Designing a minibinder against a clostridial MarR-type protein

How can a small protein cover a largely nonpolar surface while satisfying the charges around it? The target, a MarR-type helix-turn-helix protein from Clostridia, poses this problem with a helix and neighboring loop where alanine, valine, methionine and tyrosine lie beside glutamates, glutamines and a lysine.

Target sequence: MIQDYNAIPVDTLFNQLNEKANEVYKFVMLYSQYMSEQHYYGVGIPINMVEIHTLTAIEENPGITISQLASMWQRTNSALSQTATKLEQKGYIIRRKDPNNARNVQLYATESGQELSVAHKAYDTMNVTQTLQELSRSCTPQQIDNFFYVLHAYIQLLEQDQE

Starting binder, 71 residues: MSEKEKYFAEIEELLKELFDEETAKQLSAAFREIMGDRASPRVLKIFVRILENMVENGGKYNVEAYRKKYQ

Structure prediction before any mutation:
Amino acid sequence: MIQDYNAIPVDTLFNQLNEKANEVYKFVMLYSQYMSEQHYYGVGIPINMVEIHTLTAIEENPGITISQLASMWQRTNSALSQTATKLEQKGYIIRRKDPNNARNVQLYATESGQELSVAHKAYDTMNVTQTLQELSRSCTPQQIDNFFYVLHAYIQLLEQDQE
Amino acid sequence: MSEKEKYFAEIEELLKELFDEETAKQLSAAFREIMGDRASPRVLKIFVRILENMVENGGKYNVEAYRKKYQ
């Protein structure tokens, strides 16, 4: 059914748009809470999603710098440095100064950091698979695919606005 | 059979209790790629324990039950 926007009362259109905006807002609030919670992967100590994703990026890219991580994740150097400090305090990474450029600090995962990163990757793969199976009970495969297609486009829009 | 291969076989069987057989096999292959060279047998054993916990708890990781059993 093709909707005629000129025929829709202004109040009805406003309510429809506001409902969509509120759903995005609620999703962000719920997921942000989930991301900030400490999770235990059976290895090491409890860690939140920001920390564990940063650790995995370092584990996969030995010698990566704060600036390279910031560029990769569209985050500030200050935010990444704070996360790296927490990971270092927990014993999951070390910092080394480049002997040829003392201002170029390189990051490496420790043995404990590598173990935690690998456990997280395995767990996350399984958790995403279960989430998709749960969504399949009420959503078609096409609806799920369309959600991720639109989410990708929306992420790109948000990244452009930050420039 | 190596210790790691024994754990990967056990992981696949536990995944079959959590997922359909095709999905379990695809996940098992992905875990071999993720963990094969980069995980010790100790880490693989811990992952087996997490999967056993999930089988016992309706498909969800019950972290408090895990910690009570292993801490």

All structures and shifts in binding here come from a computer model's assessment of predicted interfaces, not from measurement. Each candidate is made from, and compared with, the baseline, meaning the best design so far. Every change is to the binder.

1. G59T is predicted to diminish binding. In the baseline, this loop glycine hydrogen-bonds through its backbone to target Q130. Branched threonine may restrict a backbone shape that glycine allows, but the candidate's pose is too uncertain to tell. The starting design remains the baseline.

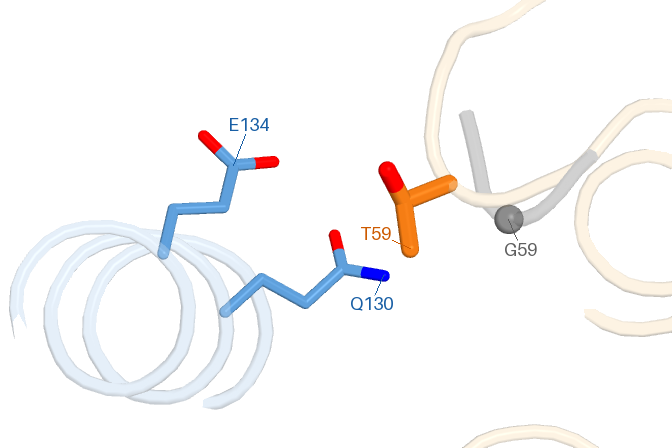
G59T overlaid on the earlier pose near target Q130 and E134, with the old side chain gray, the new one orange and target residues blue. These views use one predicted model apiece and draw its polar contacts as dashes; some don't hold up in repeat predictions, and the text doesn't count them.

2. With L15F and I50V, predicted affinity falls. Binder L15, in helix 1, only grazes target M126, while I50, in helix 3, brushes the target's Y41 and G42. One side chain grows and the other shrinks, but without a reliable pose neither can be blamed. Both changes are dropped.

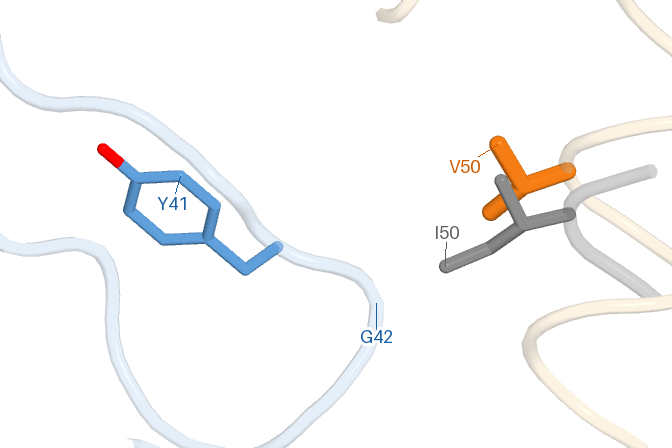
I50V beside target Y41 and G42.

3. Combining F19L, F47I and Y61N gives a poorer predicted binder. The binder's loop residue F19 lies across target M126, T129, Q130 and Q133, and F47, in helix 3, covers target A122. Binder Y61, in another loop, rests against target Y123 and hydrogen-bonds to the backbone of target Y40. Removing these rings together may cost too much contact surface, though the new pose is uncertain. The baseline stands.

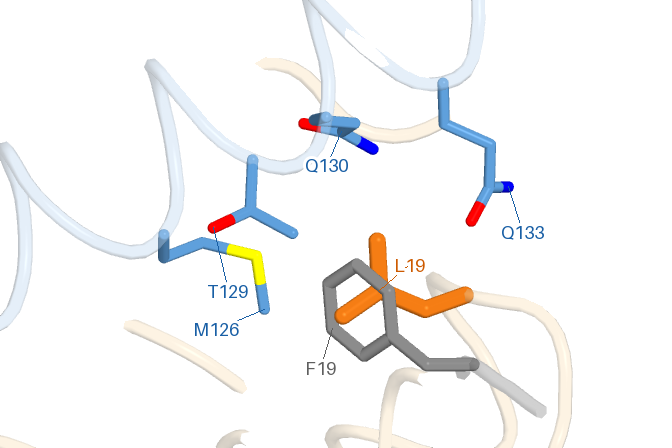
F19L with target M126, T129, Q130 and Q133.

4. D20K and Q71P leave predicted affinity about level. Binder loop residue D20 just reaches target Q133, whereas the lysine finds no lasting partner. Terminal position 71 has none in either form. Elsewhere, binder F31 gains contact with target M126, and binder Y61 loses its hydrogen bond. Neither change is kept.

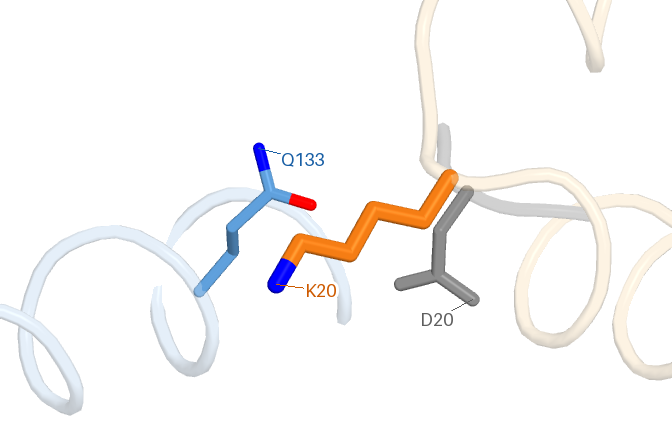
D20K near target Q133.

5. The candidate with V43Y and Y61V scores below the baseline and is set aside. Binder V43, in helix 3, sits against target E115, where tyrosine may be too bulky. Valine at 61 cannot reproduce the tyrosine's reach or hydroxyl group. Either could matter, and no dependable pose emerges to separate them.

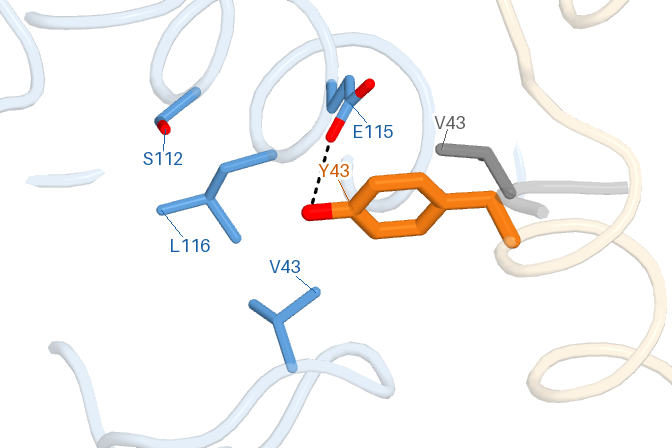
Binder V43Y among target V43, S112, E115 and L116.

6. With F19A, F31Y and R38L, predicted affinity falls sharply. Alanine removes the broad ring at 19, and tyrosine adds a hydroxyl where F31, in helix 2, meets target A122 and T125. Leucine cannot form the salt bridge between binder loop residue R38 and target E59. These are possible costs only, since the pose is unresolved. The baseline is unchanged.

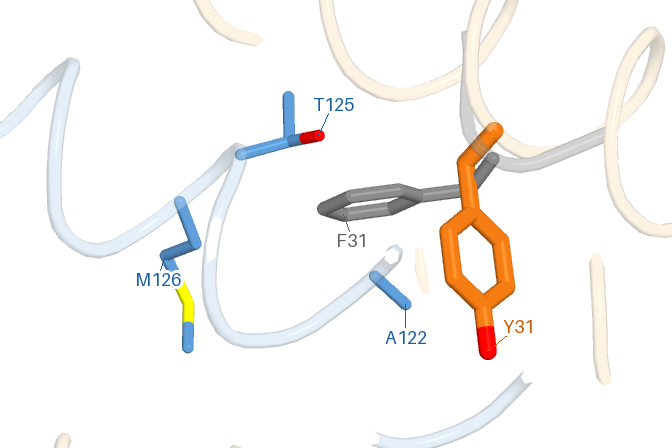
F31Y overlaid on the earlier pose beside target A122, T125 and M126.

7. F47M with R67K is predicted to boost binding. Position 47 shifts its contact from target A122 to A119, while the lysine in helix 4 gives up the arginine's contact with target Y40. Helix 2 resettles: binder L27, F31 and I34 gain target T125, M126 and V118, respectively, as F31 leaves T125 and binder M35 leaves V118. Flexible methionine may permit a closer fit, though its effect is not isolated. This candidate becomes the baseline.

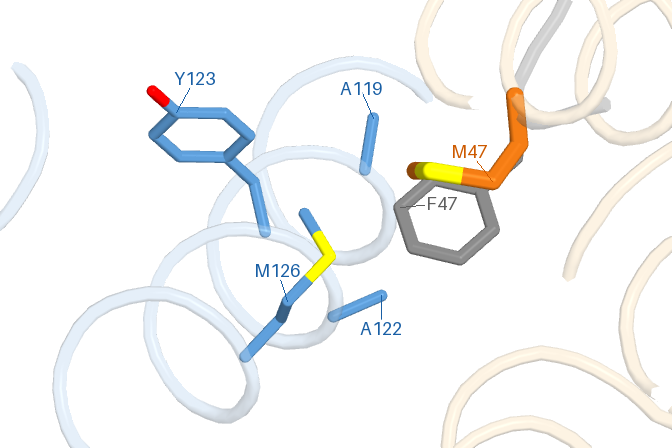
F47M amid target A119, A122, Y123 and M126.

8. With I46A alone, predicted affinity rises. The helix 3 isoleucine touches both G42 and V43 of the target loop, whereas alanine keeps only G42. Binder M47 now meets target A122 and Y123, and binder M35 regains target V118, although binder V63 loses target Y40. A smaller side chain probably lets its neighbors settle against the target helix. A46 joins the baseline.

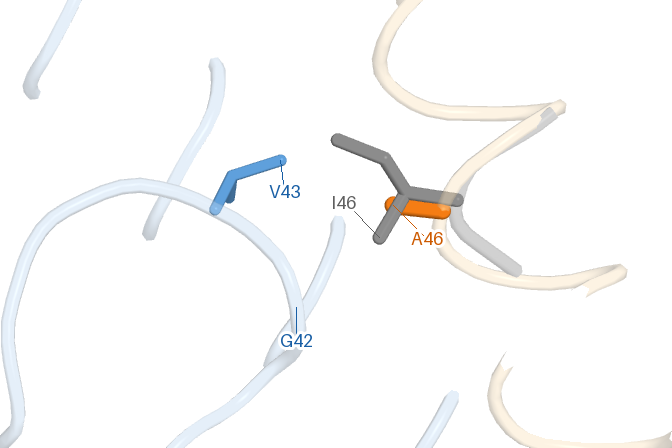
I46A facing target G42 and V43.

9. F31D, I34A and S40G together make a much poorer predicted binder. In helix 2, F31 covers target A122 and M126, but aspartate scarcely reaches A122. Alanine abandons I34's contacts with target V118, K121 and A122, and glycine loses the loop serine's hydrogen bond to target E115. Stripping nonpolar cover and placing a charge beside it is a likely cause. None is retained.

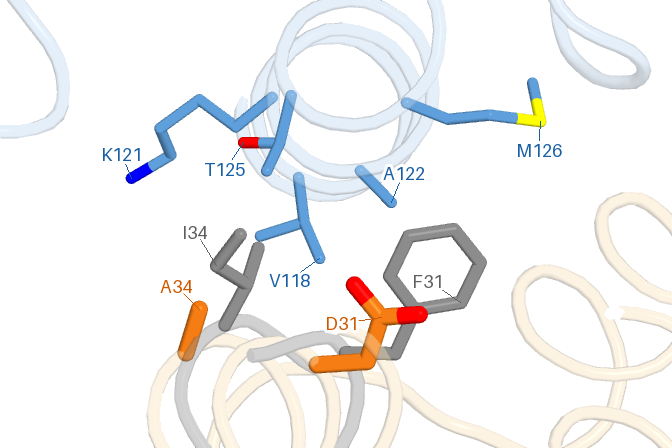
I34A and F31D opposite target V118, K121, A122, T125 and M126.

10. The candidate carrying M47Y, I50L and G59Q scores far below the baseline, which stays. Binder Y47 adds contact with target A119 and a hydrogen bond to the backbone of target Y123. However, position 50 trades target Y41 and Y123 for Y40 and G42, and position 59 loses its backbone bond to target Q130. Binder S40, A46 and Y66 also lose contacts, suggesting that a local gain comes with a poorer overall fit.

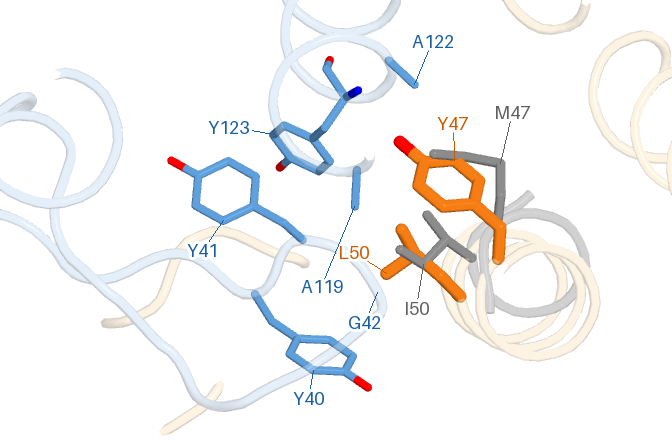
M47Y and I50L with target Y40, Y41, G42, A119, A122 and Y123.

11. L15V, F19Q and F31Y have little net effect on predicted binding. Position 15 still only skims target M126. Glutamine at 19 covers less surface but keeps M126 and hydrogen-bonds to target Q133, while Y31 bonds to the backbone of target A122. Binder L18 and L27 move onto M126 as L51 leaves it. New polar bonds may offset lost packing, and F31Y is evidently tolerable in this combination. The baseline holds.

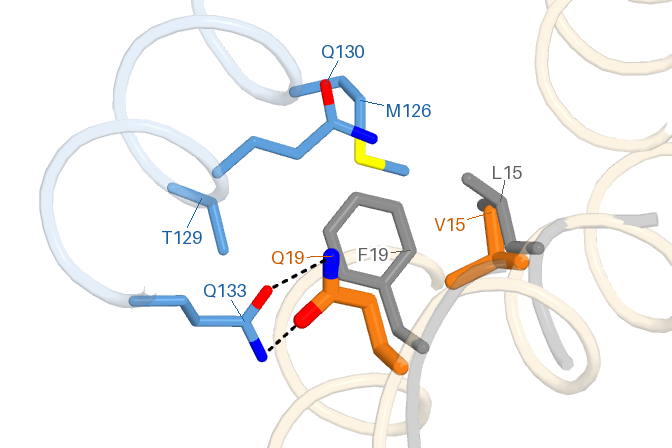
F19Q and L15V near target M126, T129, Q130 and Q133.

12. With D20P, M35L and Q71G, the candidate scores about even with the baseline and is not adopted. Leucine preserves the helix 2 methionine's contacts with target V118 and A122, as expected of a similar nonpolar residue. Position 20 remains marginal and 71 unengaged. Binder M47 slides from target A122 and Y123 to A119.

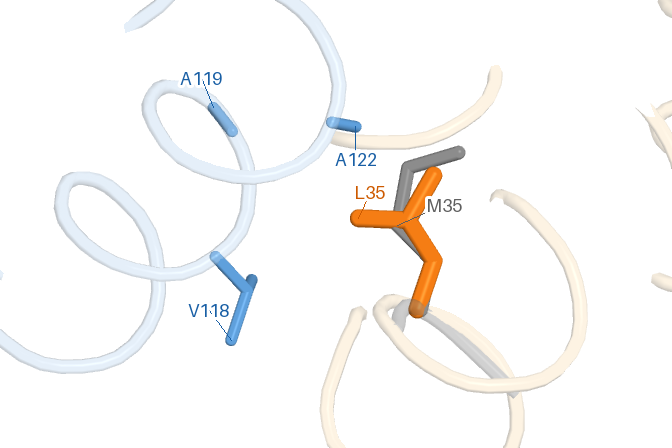
M35L beside target V118, A119 and A122.

13. F19W, D20P and A30T are together predicted to diminish binding. Tryptophan keeps target M126, T129 and Q130 and hydrogen-bonds to Q133, while proline stays peripheral. Threonine in helix 2 firms up contact with target T125, and binder K60 gains a salt bridge to target E134. Binder M47 loses target Y123, but does so harmlessly in candidate 12, so the contacts leave this decline unexplained. The changes are discarded.

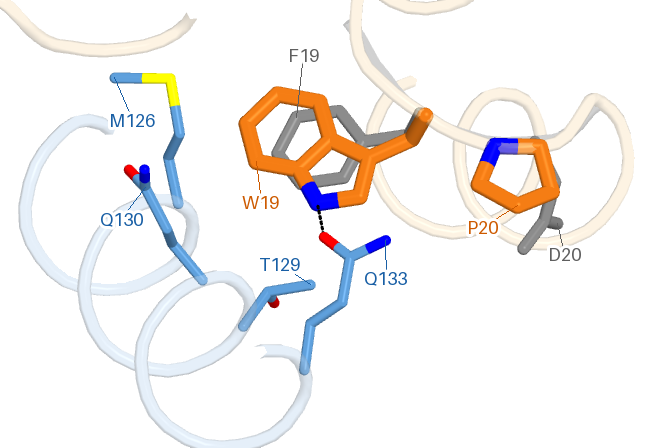
F19W and D20P by target M126, T129, Q130 and Q133.

14. Predicted affinity falls steeply with F19Y and L27F. Binder Y19 retains only glancing contact with target M126, Q130 and Q133. In helix 2, position 27 keeps target T129 but exchanges T125 for M126. The two enlarged side chains may compete for the same patch. The baseline remains.

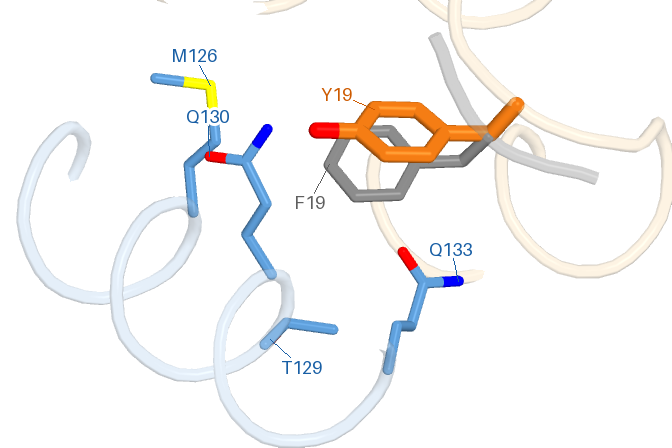
F19Y against target M126, T129, Q130 and Q133.

15. F31I with M54D yields a far poorer predicted binder. Isoleucine keeps target M126 but loses A122. Binder M54, in helix 3, also rests on M126, whereas aspartate makes no stable contact, and binder F19 slips off that methionine too. A carboxylate probably suits this nonpolar patch badly, though both changes may contribute. Neither is carried forward.

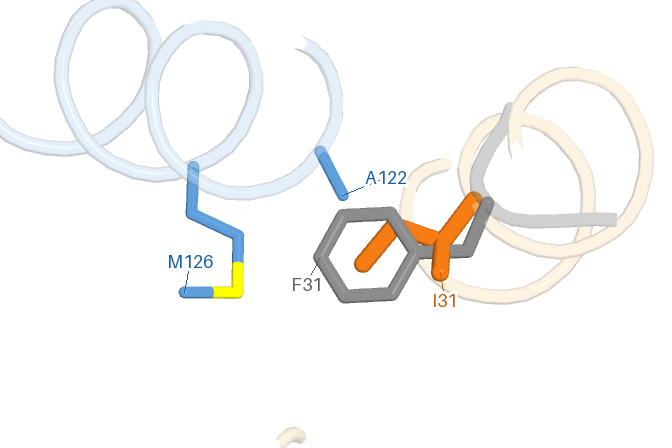
F31I next to target A122 and M126.

16. E33K, M35Y and S40K are together predicted to boost binding. Position 33, in helix 2, has no persistent target partner before or after, and Y35 maintains contact with target V118 and A122. Binder K40 replaces the serine's hydrogen bond to target E115 with a salt bridge to target E111. Binder R38 loses its backbone bond to target Q114 but escapes the like charge of target K121. Better charge matching may explain the gain, and all three changes are kept.

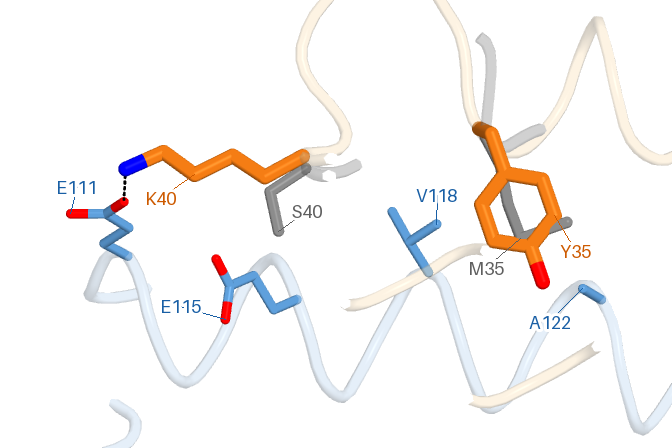
M35Y and S40K with target E111, E115, V118 and A122.

This last candidate is the best overall. Carrying E33K, M35Y, S40K, I46A, F47M and R67K, it is a far better predicted binder than the start, with a confidently modelled interface.

Final binder: MSEKEKYFAEIEELLKELFDEETAKQLSAAFRKIYGDRAKPRVLKAMVRILENMVENGGKYNVEAYKKKYQ

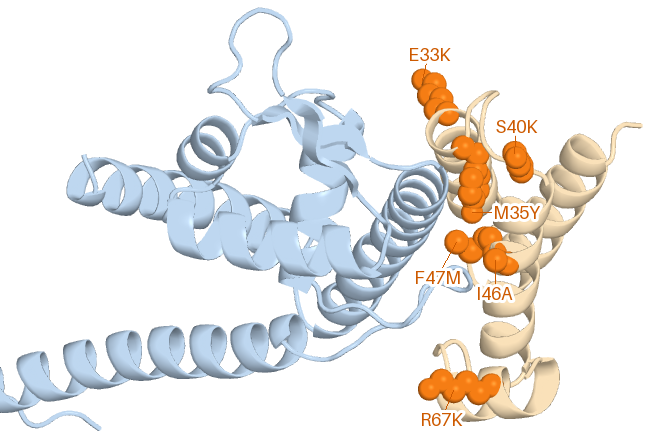
The final complex, with the target pale blue, the binder pale orange and side chains that differ from the start as orange spheres.

For this target, the predictions favor nonpolar cover along the helix from V118 to M126, supplied by binder F31, I34, Y35, M47, L51 and M54 and extended toward target Q133 by L27 and F19. Facing the target loop, they favor small alanine at binder position 46, the only improvement traced to a single change, with I50, Y61 and Y66 meeting the target's tyrosines. Binder G59 supplies a backbone bond to target Q130, while positive R38, K40 and R42 pair with target E59, E111 and E115.

The predictions argue against replacing G59 and, less certainly because the changes come in groups, against aspartate at binder positions 31 or 54, trimming I34, enlarging F19, or replacing I50 or Y61. An extra hydrogen bond appears to offer little when the surrounding fit suffers.